Target, a PqqD family chaperone of lasso peptide biosynthesis from Streptomyces (possibly a single domain of it): MPLSVSLAPDITSTRTPGGMILLNTRTGRYWQLNETGALILEHLLAGGSCTSAVAELRIRHPEAADRVEADTKALLSSLKSAKLVTS

Starting nanobody, numbered sequentially along its chain: QVQLVESGGGLVQAGGSLRLSCAASGFTVSNYNMRWYRQAPGKEREWVAAIMSGSGTEYYADSVKGRFTISRDNAKNTVYLQMNSLKPEDTAVYYCNVVIRDSRGKPNDYWGQGTQVTVSA

Here is the predicted structure of the unmutated complex.
């Protein structure tokens, strides 16, 4: 089975006009994602892969297509390191 | 108890259409992200589409964009996958999925039994 991405325990997400807020409801600590980060995370939470998220971002931002894959992988790594998501 | 029951699969010629249904019980579909996956013989299960809780924002795998549409009917507590312009490579068992967190926040996956879609050339 491919690994699915979920928000970690106590983490909630709220869509905002230019991105997304992740909140730890136990500690009150929060993180902000810009619109690109929000799209990546929503794709992953929807059940998509990094490949699927990259494909969507390349359509929306063709001028940055060569950087989208690296940026997507870096974001996922950062979210895991901060214990905001599990897989 | 959480239950998902898929239906609507069958044999169809290439270029044809099918609508799959996922009848849910034990939870309210609009409160959760609802997903479709598929598994072709000899392949890993792959994500197809999702409809997000509340807003109803839809996401699709590249291979199905423009051909498949996910939707929900909250009165019937049912999620649909409308599949148009079907291709032989869409042949697979299609599964409905939901992730529901327990009281400690741990995500648990729930799956239906699947419904077979076969697309002949």
């Amino acid at each position: 089975m491919p690994l699915s991405v979920s928000l970690a325990p106590d983490i909630t997400s709220t869509r905002t006009p230019g991105g997304m807020i992740l909140l730890n409801t136990r500690t009150g600590r929060y993180w902000q994602l810009n619109e690109t980060g929000a799209l990546i995370l929503e794709h992953l939470l929807a059940g998509g892969s990094c490949t699927s998220a990259v494909a969507e971002l390349r359509i929306r931002h063709p001028e940055a297509a060569d950087r989208v894959e690296a940026d997507t992988k870096a974001l996922l790594s950062s979210l895991k390191s901060a214990k905001l998501v599990t897989s | 108890q959480v239950q998902l029951v898929e239906s609507g699969g069958g044999l169809v010629q290439a270029g044809g259409s099918l609508r799959l249904s996922c009848a849910a019980s034990g939870f309210t579909v609009s409160n959760y992200n609802m997903r479709w996956y598929r598994q072709a013989p000899g392949k890993e299960r792959e994500w197809v589409a999702a409809i997000m809780s509340g807003s109803g924002t839809e996401y699709y795998a590249d291979s199905v964009k423009g051909r498949f549409t996910i939707s929900r009917d909250n009165a019937k507590n049912t999620v649909y996958l409308q599949m148009n312009s079907l291709k032989p490579e869409d042949t697979a068992v299609y599964y409905c999925n939901v992730v529901i967190r327990d009281s400690r926040g741990k995500p648990n996956d729930y799956w239906g039994q699947g419904t077979q879609v076969t697309v002949s050339a």

All structures and mutation effects below are computed predictions, not measurements.

## Design 1: R35->N

The starting nanobody is the first reference. Its R35, in CDR1, hydrogen-bonds to the backbone of target L45 and A46 and lies against target A46 and G47. With R35->N introduced, predicted affinity falls sharply.

No reliable binding pose emerges. These target residues sit at the end of a helix, where backbone carbonyls are typically free to accept hydrogen bonds. Asparagine can donate such bonds, but probably lacks the reach of arginine.

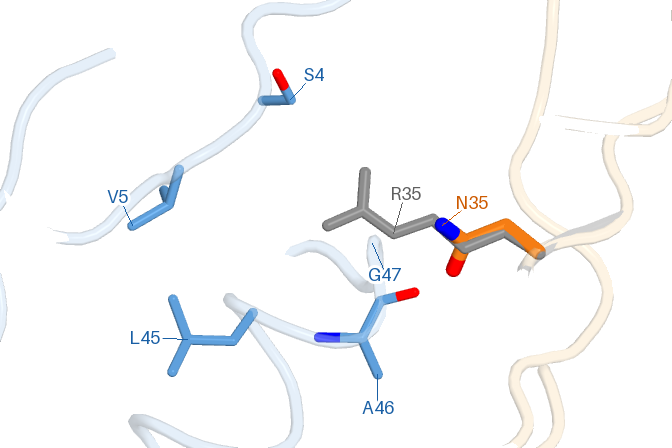
R35->N laid onto the reference pose near target L45, A46 and G47, with the old side chain gray, the new one orange and target residues blue. Dashes in these pictures mark polar contacts in a single prediction; the text follows the consensus of the predictions, so the two can differ.

## Design 2: A50->G

Binder A50, in CDR2, rests against target A46. When introduced into this binder, A50->G greatly improves predicted binding.

G50 only grazes target A46. Binder M52 gains contact with target E42, while binder R35 loses its hydrogen bond to target A46 and keeps the one to L45. Removing a methyl group may let the target helix settle more comfortably against the nanobody. This design becomes the reference.

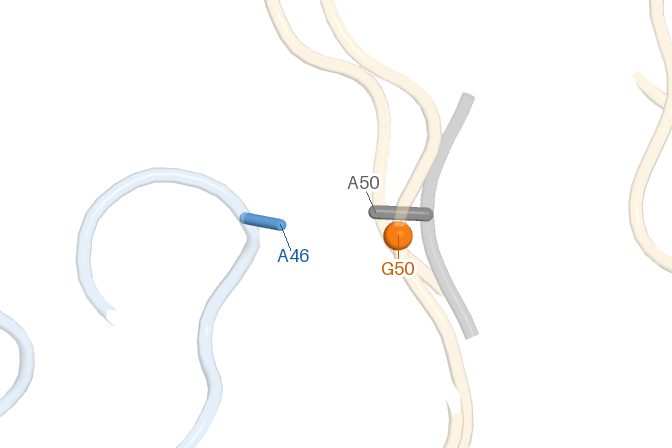
A50->G beside target A46.

## Design 3: R35->Y

In the reference, binder R35 bonds to the backbone of target L45 and contacts A46 and G47. Mutation R35->Y | predicted affinity: DOWN, by a large margin.

The complex cannot be placed with confidence. Tyrosine is long and can donate a hydrogen bond, so size alone seems insufficient. A rigid, neutral ring is probably a poor substitute for a flexible, positive side chain at the helix end.

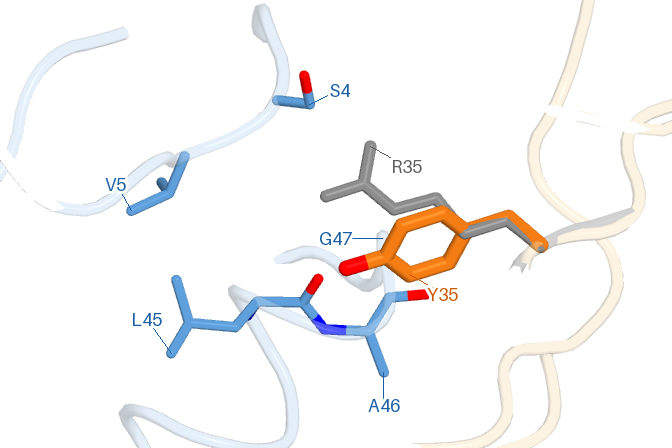
R35->Y overlaid on the reference pose, with target S4, V5, L45, A46 and G47.

## Design 4: G50->L and Y59->W

Both positions are in CDR2. Binder G50 brushes target A46, and binder Y59 hydrogen-bonds to target E42 while lying against E42, H43 and A46. With both mutations introduced, predicted affinity drops steeply.

There is no trustworthy pose to inspect. Leucine adds bulk where removing a methyl helped, and tryptophan lacks the hydroxyl that suits a glutamate partner. Either could be responsible.

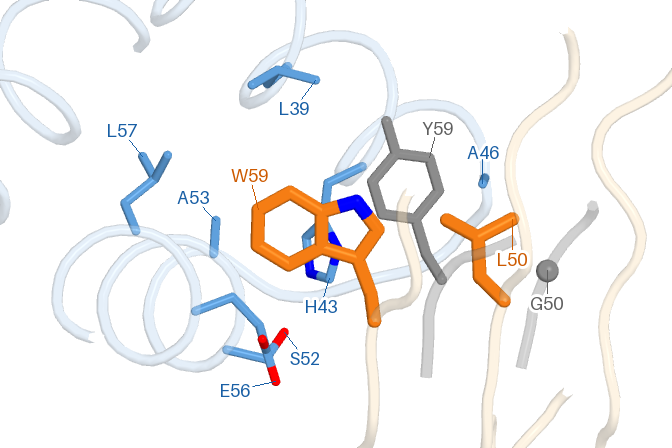
G50->L and Y59->W, with target residues including L39, H43, A46 and E56.

## Design 5: M52->R and Y59->N

Binder M52, in CDR2, lies across target E42, L45 and A46, and binder Y59 covers E42, H43 and A46 and bonds to E42. Introduced together, M52->R and Y59->N severely impair predicted binding.

No dependable pose results. Arginine could in principle pair with target E42, but it brings charge to a partly nonpolar patch, and asparagine gives up the broad face of the ring. The two effects cannot be separated.

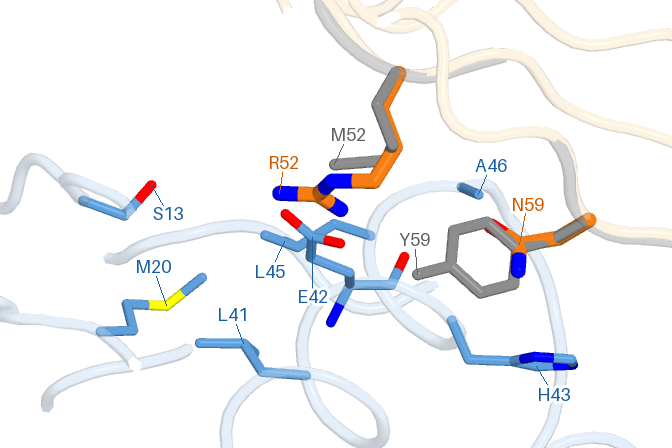
M52->R and Y59->N laid onto the reference pose, near target E42, H43, L45 and A46.

## Design 6: R35->G and V99->I

Binder R35 holds the target's helix end at L45, A46 and G47, while binder V99, in CDR3, makes only glancing contact with target S6. Mutations R35->G and V99->I | predicted affinity: DOWN, by a large margin.

The binder's placement is uncertain. Glycine removes the whole side chain at position 35, which is the likelier cause given designs 1 and 3, although V99->I is not tested alone.

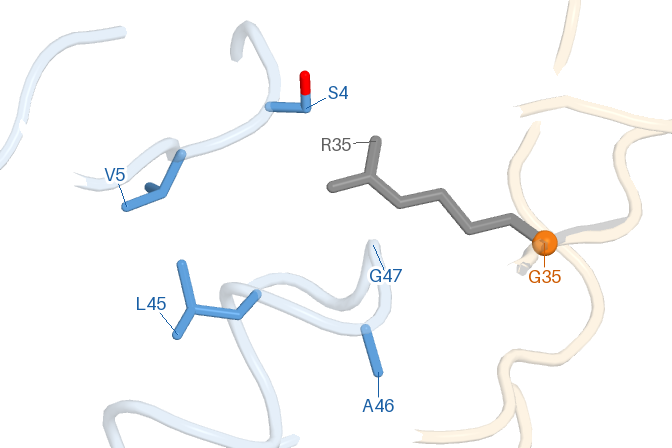
R35->G overlaid on the reference pose, with target S4, V5, L45, A46 and G47.

## Design 7: R35->I and Y59->I

Binder R35 bonds to the backbone of target L45, binder Y59 bonds to target E42, and both touch target A46. With isoleucine at both positions, predicted affinity falls heavily.

Again no pose is credible. Isoleucine offers nonpolar surface, but its side chain can form neither hydrogen bond. The result suggests that hydrophobicity alone is not enough, without showing how much each mutation costs.

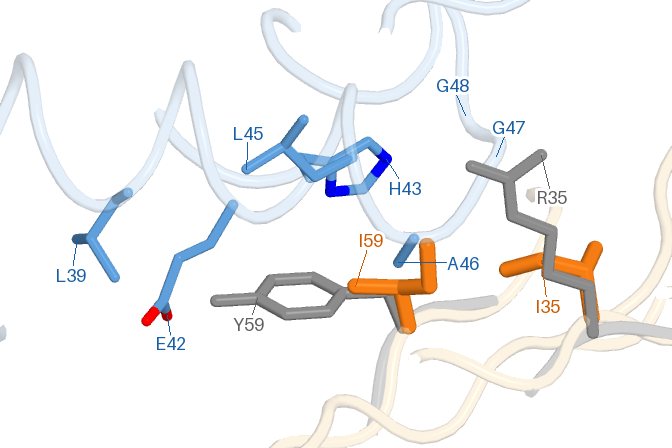
R35->I and Y59->I laid onto the reference pose, near target E42, H43, L45, A46 and G47.

## Design 8: M52->L and R101->N

Binder M52 contacts target E42, L45 and A46. Binder R101, in CDR3, bonds to the backbone of target L7 and A8 and lies against L7. When introduced into this binder, M52->L and R101->N impair predicted binding.

L52 keeps the same partners as methionine, whereas N101 loses the hydrogen bonds and only skims target S6 and L7. Elsewhere, binder N33 gains a bond to the backbone of target L45, binder R35 gains one to target S4, and binder W47 meets target S52. Binder P107 no longer presses on target S6. The shortened side chain at 101 is the more plausible cause, though the paired mutations leave this open.

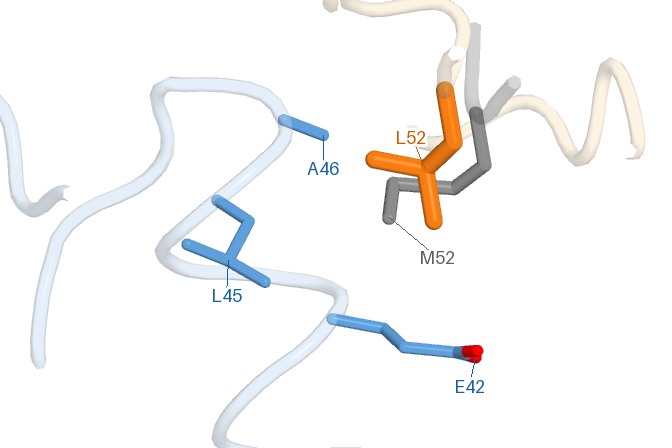
M52->L against target E42, L45 and A46.

## Design 9: G105->M

Binder G105, in CDR3, is in faint contact with target P9. Mutation G105->M | predicted affinity: DOWN.

Methionine also just brushes target P9. The extra hydrogen bonds from binder N33 and R35 reappear, and binder P107 again loses its packing against target S6. The contacts give no clear explanation, but glycine may permit a loop shape that larger residues disfavor.

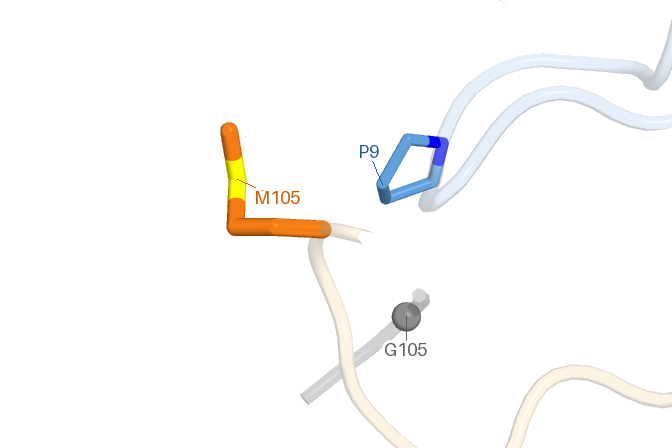
G105->M near target P9, with the reference binder laid onto the new pose.

## Design 10: R101->Q and G105->L

Binder R101 bonds to the backbone of target L7 and A8, and binder G105 sits at the edge of target P9. With these two CDR3 mutations introduced, predicted affinity declines sharply.

The pose is too uncertain to read contacts from. Glutamine is shorter than arginine and uncharged, and leucine restricts the backbone more than glycine does. Both may weaken the hold on this target loop, in line with designs 8 and 9.

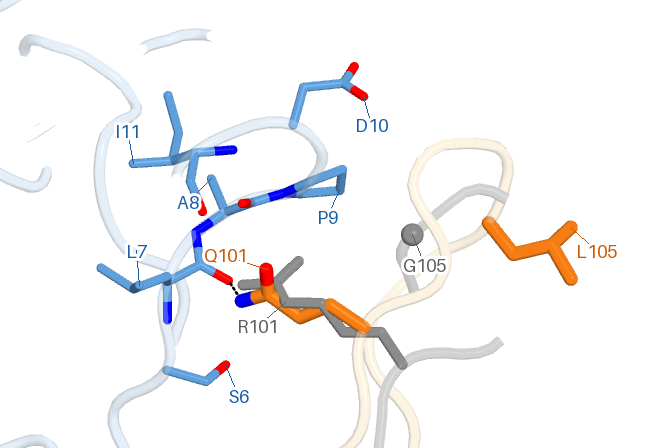
R101->Q and G105->L beside the target loop from S6 to I11.

## Design 11: M52->Y

Binder M52 spans target E42, L45 and A46. When introduced into this binder, M52->Y weakens predicted binding.

Y52 forms a hydrogen bond to target S13 and stays against E42 and L45, but no longer packs against A46. The extra bonds from binder N33 and R35 appear once more. A slimmer aliphatic side chain probably fits this helix surface better than a ring, and new hydrogen bonds are no guarantee of a better prediction.

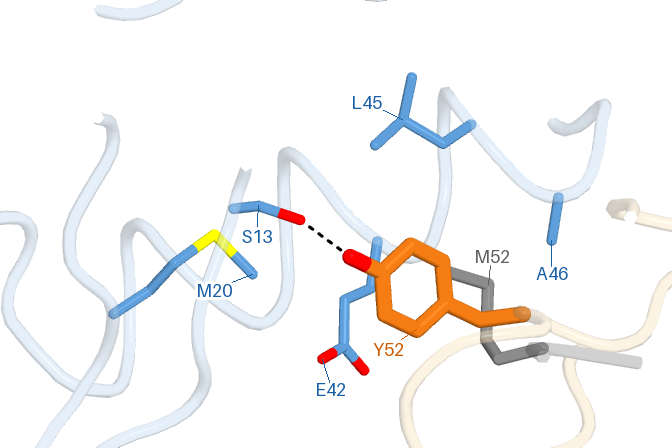
M52->Y with target S13, M20, E42, L45 and A46.

## Design 12: T57->S and P107->A

Binder T57, in CDR2, has no consistent target contact, and binder P107, in CDR3, rests on target S6. Mutations T57->S and P107->A | predicted affinity: UP.

S57 lightly touches target E42, and A107 just reaches target S6. Binder R101 rearranges, gaining a hydrogen bond to target T86 and packing against A8, while giving up its packing against L7 and its bond to the A8 backbone. Replacing proline may free CDR3 to reposition the arginine, but neither mutation can be credited alone. Both carry forward with G50 in the new reference.

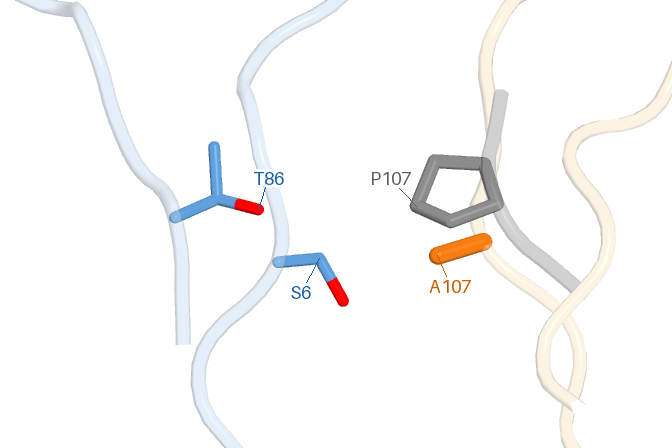
P107->A with target S6 and T86.

## Design 13: G105->M

This mutation now enters a CDR3 that carries A107, where binder G105 still only grazes target P9. With G105->M introduced, predicted affinity falls.

This time methionine does pack against target P9, yet the design ranks below the reference. A loss in both backgrounds points to a preference of the loop for glycine, which added contact apparently cannot offset.

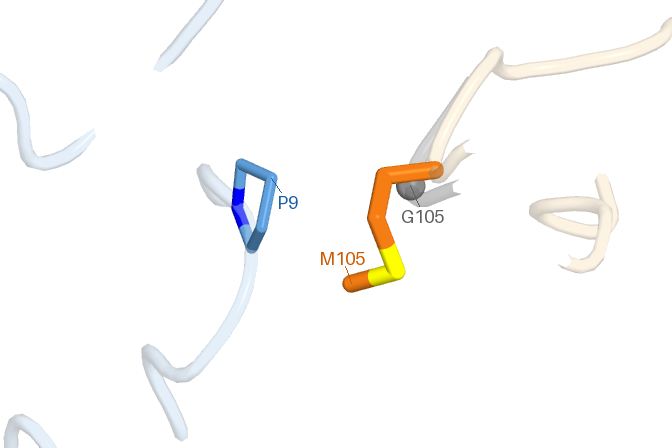
G105->M beside target P9.

## Design 14: D109->N

Binder D109, in CDR3, makes no lasting contact with the target. When introduced into this binder, D109->N has essentially no effect on predicted binding.

N109 likewise finds no steady partner, so the negative charge here seems to matter little. The reference keeps D109.

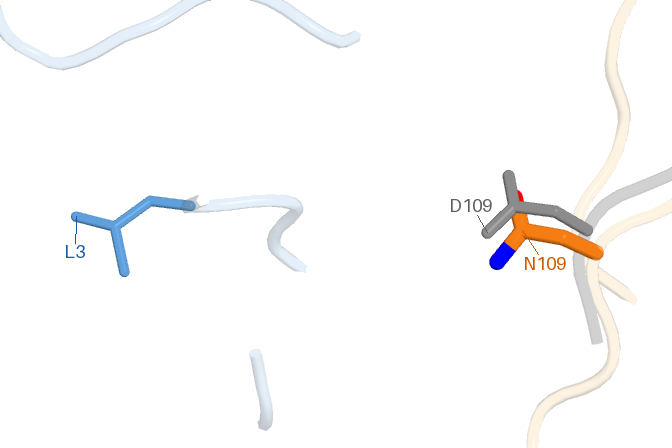
D109->N with target L3.

## Design 15: E58->T

Binder E58, in CDR2, lies next to Y59 in sequence and has no stable target contact. Mutation E58->T | predicted affinity: FLAT.

T58 also stays clear of the target, which probably explains why a change in both size and charge is tolerated. The reference keeps E58.

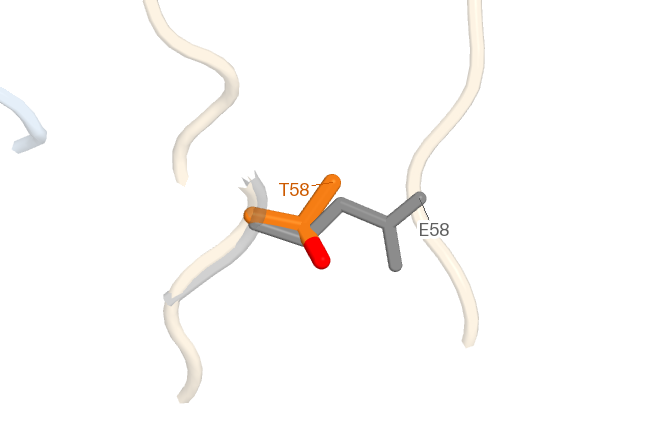
E58->T, with no target residue close enough to draw.

## Design 16: G50->A

Binder G50 lightly touches target A46, and this mutation restores the starting residue. With G50->A introduced, predicted affinity drops steeply.

No convincing pose remains, although the starting nanobody had one with alanine here, so the surrounding sequence may matter. Together with design 2, this supports the inference that even a methyl group crowds target A46.

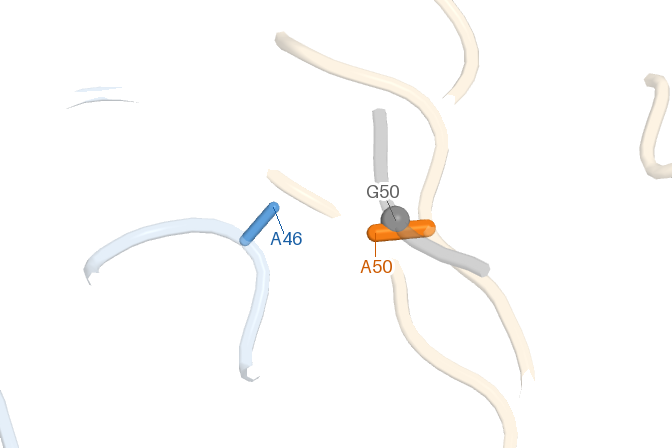
G50->A beside target A46.

## What the predictions favor

The best overall is design 12, carrying A50->G, T57->S and P107->A. Its predicted binding is far better than that of the starting nanobody, and its modelled interface is moderately confident.

Final sequence: QVQLVESGGGLVQAGGSLRLSCAASGFTVSNYNMRWYRQAPGKEREWVAGIMSGSGSEYYADSVKGRFTISRDNAKNTVYLQMNSLKPEDTAVYYCNVVIRDSRGKANDYWGQGTQVTVSA

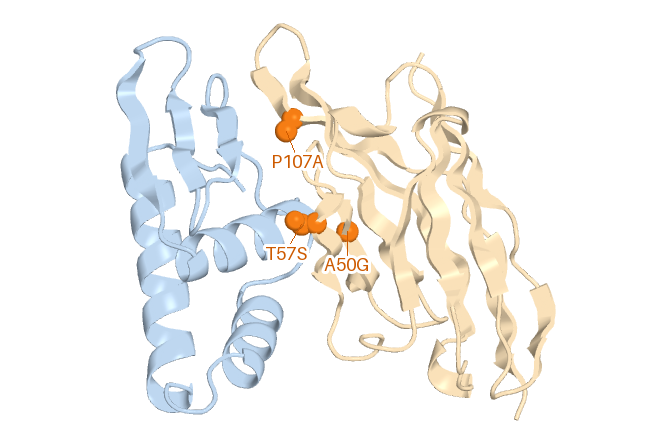
The final complex, with the target pale blue, the binder pale orange and the side chains that differ from the start as orange spheres.

The interface centers on the target helix end around A46. There the predictions favor a long, positive hydrogen-bond donor at binder position 35: every design lacking R35 loses a reliable pose. They also favor glycine at binder 50, leaving room for target A46, and methionine at binder 52, covering target E42, L45 and A46. Leucine at 52 keeps those contacts but is not tested alone. Tyrosine at binder 59 supplies both a ring against the helix and a hydrogen bond to target E42, though it is only ever replaced alongside another mutation.

Framework residues also take part, untested by mutation. Binder W47 lies against target H43, A46, G47 and G48 and bonds to the A46 backbone, binder K65 forms a salt bridge with target E56, and binder R45 touches target M1.

In CDR3, the predictions appear to favor the reach of R101, which bonds to the target's L7 backbone and T86 and rests against A8 and P9. They also favor glycine at binder 105, and A107 in combination with S57 in CDR2. Binder positions 58 and 109 tolerate the mutations tried. The changes to avoid are replacing R35, adding bulk at 50 or 105, placing tyrosine at 52 and, less certainly, replacing Y59 or shortening R101.